# Substitutions at an antibody interface with a Hha/YmoA protein

A surface that mixes hydrocarbon with charge poses a chemical problem: a binder must cover the nonpolar side chains without leaving polar groups stripped of water and unpaired. The site studied here, helical segments joined by a short loop, was such a surface. It belonged to a Hha/YmoA family nucleoid-associated regulatory protein from the Klebsiella/Raoultella group.

Target: MREKAELPGRMELVRKLRRIHSKETLELVVAHMEEKLPSGQREVLRSAADHRRAELVTGQFFDRVPSYVWRYVR

Starting antibody Fv: VH: EVQLVESGAEVKKPGSSVKVSCKASGGTFDDHAFSWVRQAPGQGLEWMGGILPEFDFANYAQKFQGRVTITADRSTSTVYMELSGLRSEDTAVYYCARGGDADFDSYFALWGRGTLVTVSS VL: QSVLTQPPSASGTPGQRVTISCSGSSSNIGSYDVYWYQQLPGTAPKLLIYRNNERPSGVPDRFSGSKSGTSASLAISGLRSEDEADYYCATADSPVNGTVFGGGTKLTVL

Predicted starting complex, target first:
């Protein structure tokens, strides 16, 4: 399970990242945000980014990513 | 109506910098990518880079990396392009363009009128 | 040299059909949607075709776009004198991580 259900602000960040429709742009933006965020917030970003990777590879939005989906996310 | 209003024409000396502004009026700002595209006299269009204001994220064409800085002020709905180390070949019209809702795609539905920057001694 | 190759000029007479080609590679046209821009003399570019073959509101249906493999084409049927302009193709390019434009085609209406 790549996401932690109880990270504060995770789903708000997922919704913000839903504006990004390509994997290439997502990876660039996430890398940029990791450089700027305090270390305590990077876990939230990584969890939200993984959620978005799952949504992009499947072509659908989730409130919670199904466990089987994670096998398609690198 | 939604408009992009660019700052006025500038005459600059070689080696100096120029900062052109682009104010988006009559529409949302944070929901769009913004790009800078230049056109030297008698030449084609050249993408310089763009910005996603919501993420404070700019990406640049390799040719301009290190010389161009694109920034946004979300409180005034304004995008800026600063080009340093100016040379005569930087003489061009500089257009701002508003793109799609997030990605740096090539969808430029809205353009400014362009800002002429002339670099001469 | 432009990453996307267009003929530098094209011409036709009123009423004719003219096509403008745009040649790229798998890193751009082969992977991403193509856009076309019209630039009338002394004006800013204007979006003419988006997502390969779609027209924005206000663009007449005599303008059409297509894409096959690593090439794209703009067709203008029923050519009119007001179509005299420069035309640019554009698309994303993986190495650039942004937009690349064709070199432009100057269309003359005879």
């Amino acid at each position: 399970m790549r996401e932690k259900a109880e990270l504060p602000g995770r789903m708000e960040l997922v919704r913000k990242l839903r504006r990004i429709h390509s994997k290439e742009t997502l990876e660039l933006v996430v890398a940029h945000m990791e450089e700027k965020l305090p270390s305590g917030q990077r876990e939230v970003l990584r969890s939200a980014a993984d959620h978005r990777r799952a949504e992009l590879v499947t072509g659908q939005f989730f409130d919670r990513v199904p466990s089987y989906v994670w096998r398609y996310v690198r | 109506e939604v408009q992009l209003v660019e700052s006025g024409a500038e005459v600059k000396k070689p080696g100096s910098s120029v900062k052109v502004s682009c104010k988006a009026s009559g529409g949302t700002f944070d929901d769009h990518a913004f790009s800078w595209v230049r056109q030297a006299p008698g030449q084609g269009l050249e993408w310089m880079g763009g910005i996603l204001p919501e993420f404070d994220f700019a990406n640049y064409a390799q040719k301009f990396q290190g010389r161009v800085t694109i920034t946004a002020d979300r409180s005034t709905s304004t995008v800026y392009m600063e080009l340093s180390g100016l040379r005569s070949e930087d003489t061009a019209v500089y257009y701002c363009a508003r793109g799609g809702d997030a990605d740096f795609d090539s969808y430029f539905a809205l353009w400014g009128r362009g800002t002429l920057v002339t670099v001469s001694s | 040299q432009s990453v996307l190759t267009q003929p530098p000029s094209a011409s036709g007479t009123p009423g004719q059909r003219v096509t403008i080609s745009c040649s790229g590679s798998s890193s751009n046209i082969g992977s991403y949607d193509v856009y076309w821009y019209q630039q009338l003399p002394g004006t800013a570019p204007k979006l003419l075709i988006y997502r390969n073959n779609e027209r924005p509101s206000g663009v007449p249906d005599r303008f059409s776009g297509s894409k096959s493999g690593t090439s794209a084409s703009l067709a203008i049927s029923g050519l009119r004198s007001e179509d005299e302009a420069d035309y640019y193709c554009a698309t994303a390019d993986s190495p650039v991580n942004g937009t690349v434009f064709g070199g432009g085609t100057k269309l003359t209406v005879l």

All structures were predicted, and changes in binding were computed from them rather than measured. A script made substitutions in the incumbent, the best design so far. Numbering is sequential along each chain; antibody residues are marked heavy or light, and all others belong to the target.

## Light N97K

Light Asn97, which rested against target Leu28, became lysine. Predicted binding was about unchanged, and the starting design remained the incumbent. Lysine kept the contact, and hydrogen bonds gained elsewhere, to Ser22 and Thr25, brought no evident advantage.

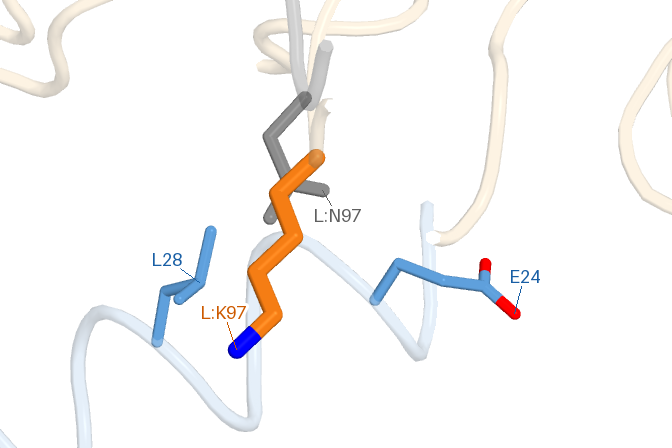
Light N97K, with the old side chain gray, the new one orange, and target Glu24 and Leu28 blue. In every panel, a dashed line is a polar contact in that particular model; the description keeps to bonds found in a majority of the models.

## Heavy F57L/F104S

Heavy Phe57 covered target Leu28, Val29 and His32, while heavy Phe104 grazed Thr25. With leucine and serine in their places, the design came out far behind in the prediction. No reliable pose emerged; lost aromatic packing was plausible, but neither substitution could be singled out.

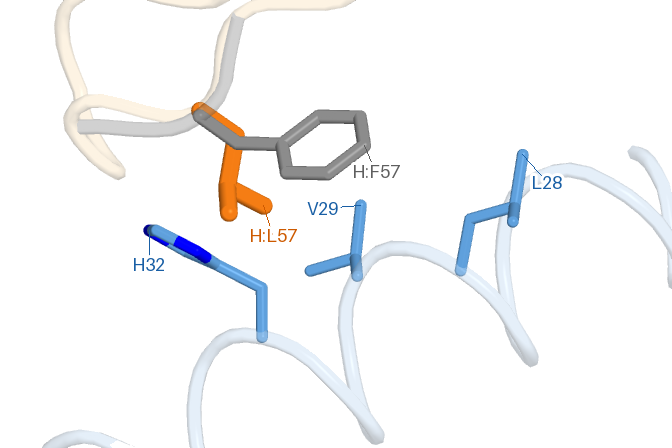
Heavy F57L, overlaid on the incumbent's pose, with target Leu28, Val29 and His32.

## Heavy F55L and light S94K

Leucine replaced heavy Phe55, which nestled among target Lys16, Leu17, Ile20 and Val29, and lysine replaced light Ser94, at the edge of Glu24. The pair was predicted to impair binding. The pose shifted, leucine only brushed Val29 and His32, and lysine found no steady partner. Despite new contacts with Arg19, heavy Asp103 lost its hydrogen bonds to the target loop, suggesting that the ring had helped seat the antibody.

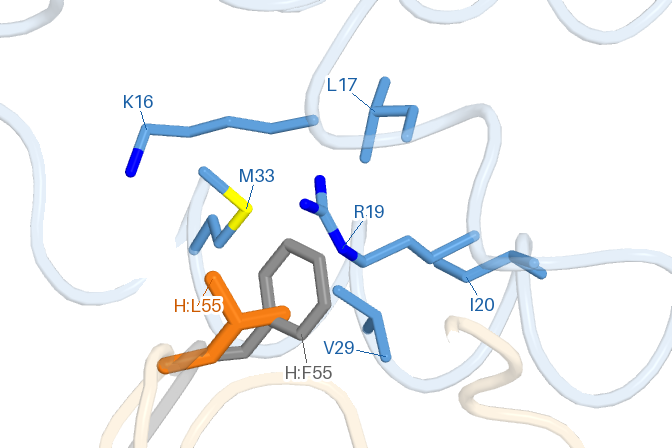
Heavy F55L among target Lys16, Leu17, Ile20 and Val29.

## Heavy F55G/F57Y/D101G

This design removed the heavy Phe55 side chain and added a hydroxyl to heavy Phe57, both beside target Val29. Glycine also replaced heavy Asp101, which skimmed Arg19 and His21. The combination was expected to hurt greatly. It could not be placed confidently, perhaps because glycine sacrificed packing and loosened the loops.

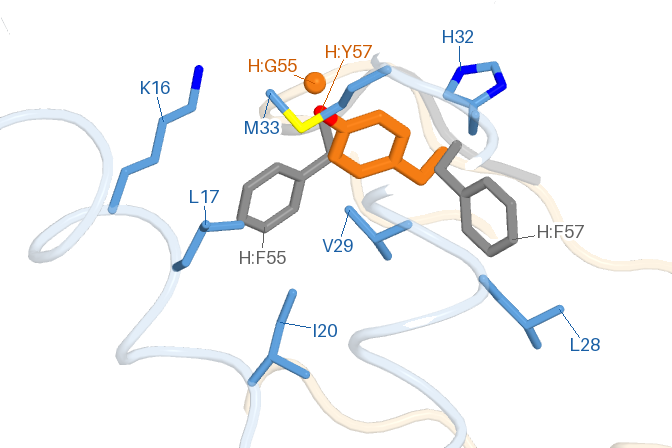
Heavy F55G/F57Y, overlaid on the incumbent's pose, with target Leu17, Ile20, Leu28, Val29 and His32.

## Heavy F104L

Heavy Phe104, in marginal contact with target Thr25, became leucine. The design drew level with the incumbent in the prediction and was not kept. Leucine made the same faint contact, so this ring seemed dispensable.

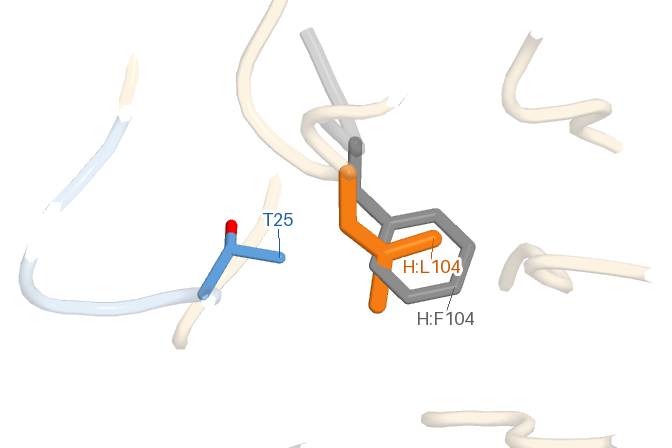
Heavy F104L beside target Thr25.

## Heavy D30N/D101Y and light S94E

Asparagine replaced heavy Asp30, which had a backbone hydrogen bond to target Arg19. Tyrosine replaced heavy Asp101, near Arg19 and His21, and glutamate replaced light Ser94, near Glu24. The design came out behind in the prediction. Tyrosine lay against Arg19, but the other new residues had no lasting contact. Removing negative charge near the arginine may have outweighed the added packing.

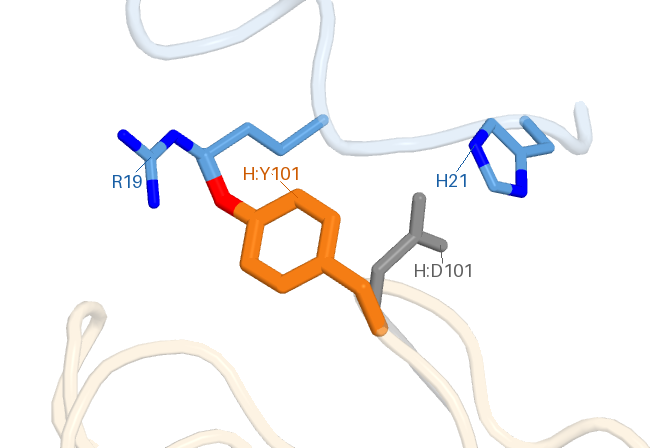
Heavy D101Y with target Arg19 and His21.

## Light N97Y

Tyrosine took the place of light Asn97 against target Leu28. It was expected neither to help nor to hurt, and the incumbent stayed. Tyrosine spread across Glu24, Thr25 and Leu28 and hydrogen-bonded to Ser22, so the richer contacts did not explain the tie.

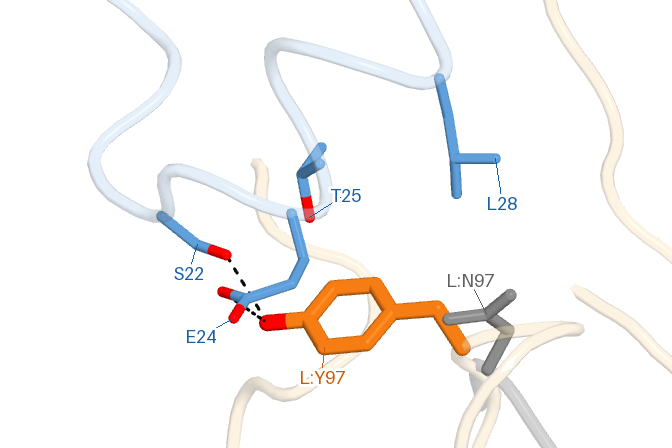
Light N97Y with target Ser22, Glu24, Thr25 and Leu28.

## Light N97W

Light Asn97, beside target Leu28, next became tryptophan. Predicted binding again held steady, leaving the incumbent in place. The indole reached Glu24 as well as Leu28, suggesting that this position had room for bulk but gained little from it.

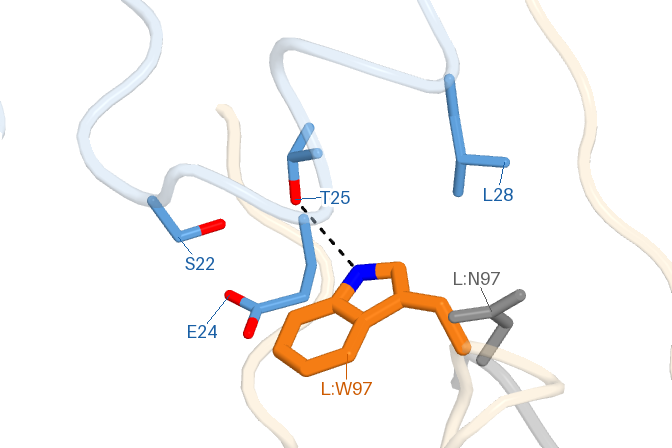
Light W97, from the N97W substitution, near target Ser22, Glu24, Thr25 and Leu28.

## Heavy E54A/A102M

Alanine replaced heavy Glu54, which leaned on target Lys16 and formed a salt bridge with Arg19. Methionine replaced heavy Ala102, against Arg19 and Ile20. The prediction hardly moved, and neither was retained. The new alanine made a backbone hydrogen bond to Lys16, and methionine touched Arg19. Either the salt bridge mattered little or new contacts offset its loss.

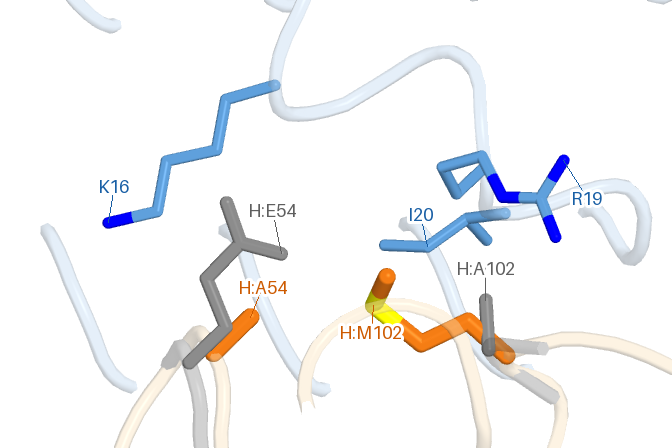
Heavy E54A/A102M with target Lys16, Arg19 and Ile20.

## Heavy F57H

Heavy Phe57, lying over target Leu28, Val29 and His32, became histidine. This alone was predicted to impair binding severely. No dependable pose was found; a smaller, more polar ring probably suited the leucine and valine surface poorly.

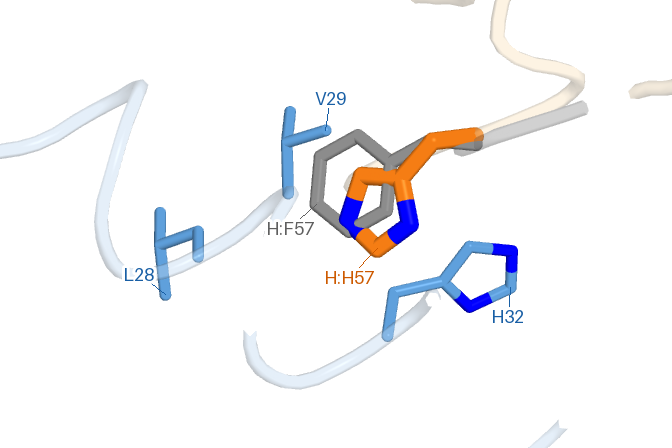
Heavy F57H, overlaid on the incumbent's pose, with target Leu28, Val29 and His32.

## Heavy L52E/F57Y

Glutamate replaced heavy Leu52, which grazed target Thr25 and Val29, and tyrosine replaced heavy Phe57 over Leu28, Val29 and His32. The design fell far behind in the prediction. Its pose was uncertain, but either substitution might have forced a polar group against hydrocarbon.

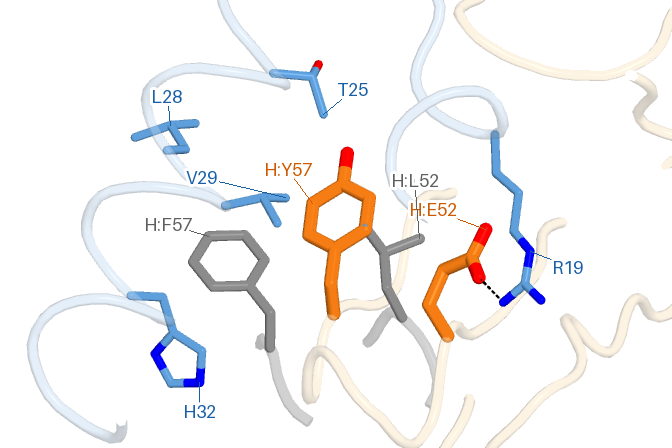
Heavy L52E/F57Y with target Thr25, Leu28, Val29 and His32.

## Heavy P53I/D101N/A102P

Heavy Pro53, without a steady contact, became isoleucine; heavy Asp101, skimming target Arg19 and His21, became asparagine; and heavy Ala102, against Arg19 and Ile20, became proline. Together they were expected to hurt. Of the new residues, only proline engaged the target, trading packing for a backbone hydrogen bond to Arg19. Removing one proline and adding another may have reshaped the loops.

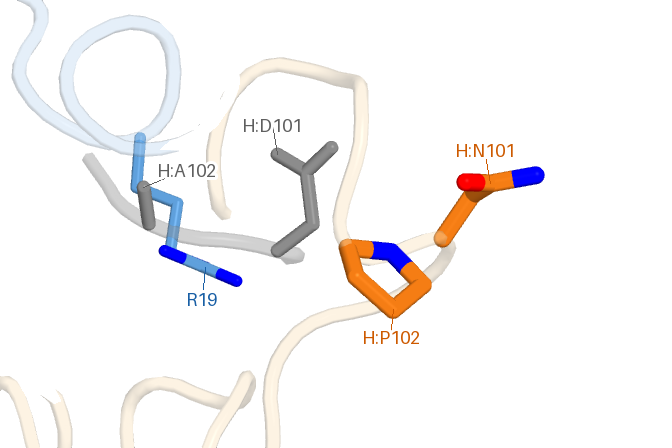
Heavy D101N/A102P near target Arg19, with the incumbent overlaid on the new pose.

## Heavy E54L/D103N and light N97K

Leucine replaced heavy Glu54, the partner of target Lys16 and Arg19. Asparagine replaced heavy Asp103, which touched Ile20 and His21 and hydrogen-bonded to the backbone of His21 and Ser22. Lysine replaced light Asn97, beside Leu28. The design came out ahead in the prediction and became the incumbent.

Leucine lay along Lys16 and Arg19, plausibly using their hydrocarbon stems. Heavy Asn103 kept the backbone hydrogen bonds, perhaps at a lower cost of shedding water. Light Lys97 had no steady contact and had been neutral alone, which pointed toward the heavy substitutions without separating them.

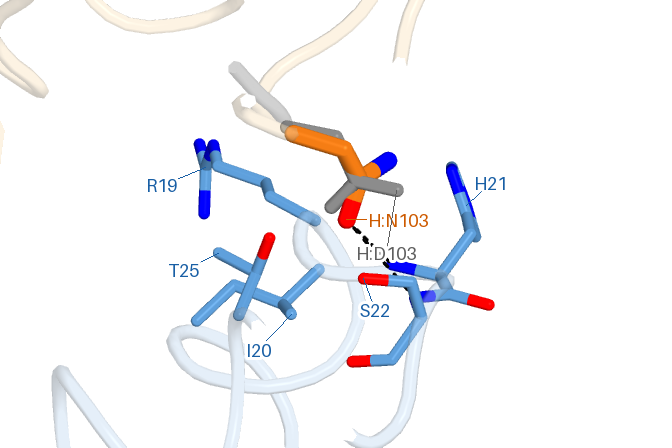
Heavy D103N with target Ile20, His21 and Ser22.

## Heavy F55L/D101S

In the new incumbent, heavy Phe55 contacted target Lys16, Leu17, Ile20, Val29 and Met33, with a backbone hydrogen bond to His32, while heavy Asp101 brushed His21. Changing them to leucine and serine was predicted to impair binding sharply. No trustworthy pose resulted, consistent with an anchoring role for the ring, although serine may have contributed.

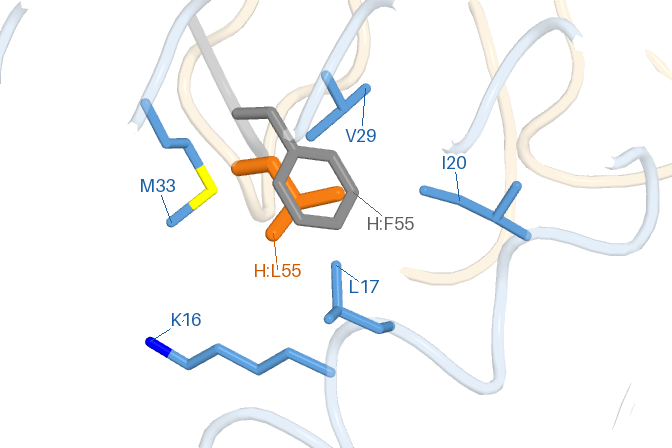
Heavy F55L among target Lys16, Leu17, Ile20, Val29 and Met33.

## Heavy D101N

Heavy Asp101, just reaching target His21, became asparagine, this time alone. The substitution was predicted to improve binding and was carried forward. Asparagine settled against His21, although heavy Asp105 lost a hydrogen bond to Ser22. A neutral amide may have been easier to bury, a benefit perhaps masked earlier by accompanying substitutions or a different background.

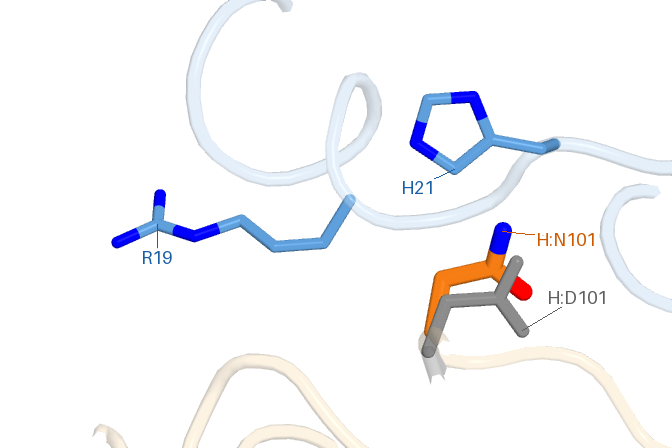
Heavy D101N with target Arg19 and His21.

## Heavy A109P and light Y32F

Proline replaced heavy Ala109, which had no stable target contact, and phenylalanine replaced light Tyr32, which rested on target Glu24. The pair was expected to help, and this design became the incumbent. Phenylalanine still met Glu24 and proline remained unengaged, so the contacts left the gain unexplained.

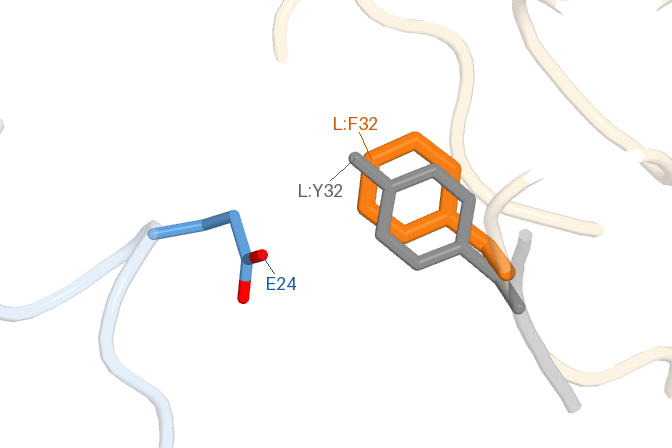
Light Y32F beside target Glu24.

## Heavy N101L

Heavy Asn101, against target His21, became leucine. The design came out far behind in the prediction. Leucine lay on Arg19 instead, heavy Ala102 lost its backbone hydrogen bond to Arg19, and packing was lost between heavy Asn103 and His21 and between light Phe32 and Glu24. The nonpolar side chain apparently disturbed the fit of the surrounding loop.

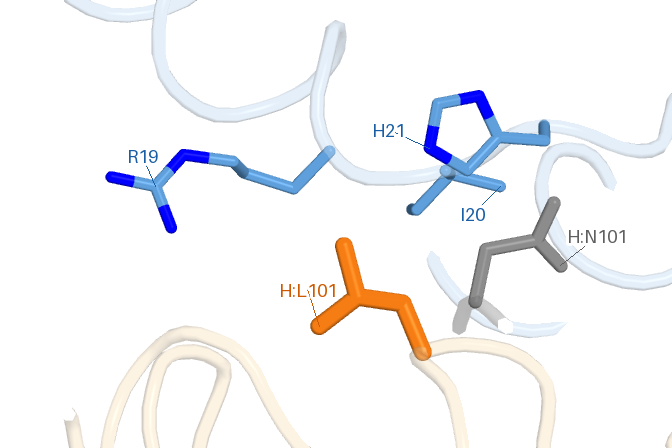
Heavy N101L with target Arg19, Ile20 and His21.

## Heavy D56E/F57L/N101L

Glutamate replaced heavy Asp56, which had a salt bridge with target Lys36 and a backbone hydrogen bond to His32. Leucines replaced heavy Phe57, on Leu28 and His32, and heavy Asn101, on His21. These were expected to hurt badly, and the incumbent stood. The salt bridge disappeared, though heavy Leu57 covered Leu28, Val29 and His32. Heavy Leu101 again met Arg19 as hydrogen bonds to the target backbone were lost, and might alone have explained much of the decline.

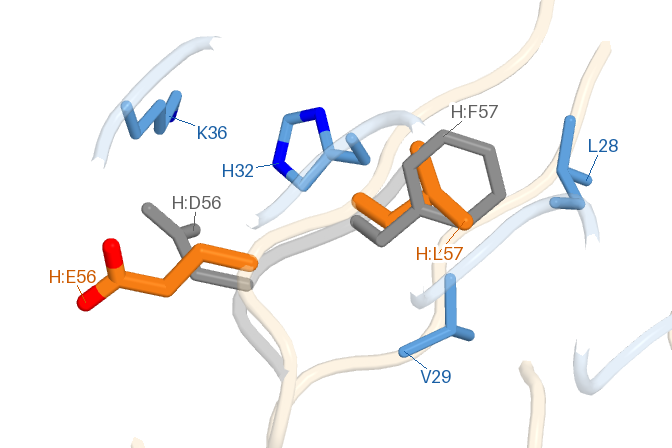
Heavy D56E/F57L with target Leu28, Val29, His32 and Lys36.

## Heavy E54L/D101N/D103N/A109P and light Y32F/N97K

The best design overall combined these substitutions and came out far ahead of the start in the prediction, with moderate confidence in its modelled interface.

Final design: VH: EVQLVESGAEVKKPGSSVKVSCKASGGTFDDHAFSWVRQAPGQGLEWMGGILPLFDFANYAQKFQGRVTITADRSTSTVYMELSGLRSEDTAVYYCARGGNANFDSYFPLWGRGTLVTVSS VL: QSVLTQPPSASGTPGQRVTISCSGSSSNIGSFDVYWYQQLPGTAPKLLIYRNNERPSGVPDRFSGSKSGTSASLAISGLRSEDEADYYCATADSPVKGTVFGGGTKLTVL

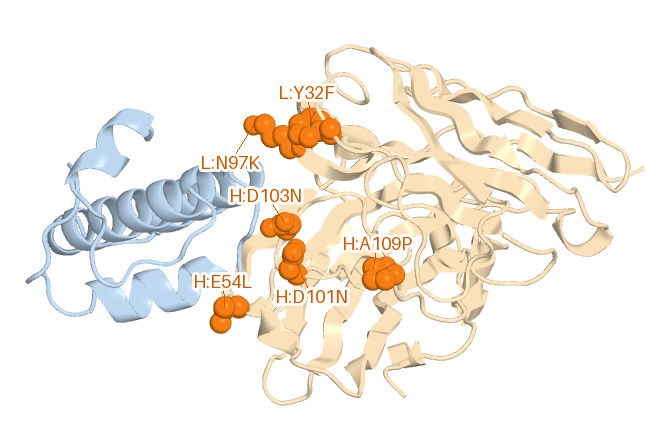
The final complex, with the target pale blue, the antibody pale orange, and side chains that differ from the start as orange spheres.

The predictions favored phenylalanines at heavy 55 and 57, covering the target's nonpolar patch of Leu17, Ile20, Leu28, Val29 and Met33. Every design replacing either fell behind, although only heavy F57H was tested alone. Beside them, heavy Leu54 lay along target Lys16 and Arg19, while heavy Asp31 and Asp56 supplied salt bridges to target Arg19 and Lys36.

At the target's His21 and Ser22, the predictions favored small neutral amides at heavy 101 and 103, with the cleaner evidence at 101. Light Phe32 and heavy Pro109 were favored as a pair, light 97 tolerated varied side chains, and heavy 104 accepted leucine. The changes to avoid, by these predictions, were leucine at heavy 101 and smaller or more polar residues at heavy 55 and 57.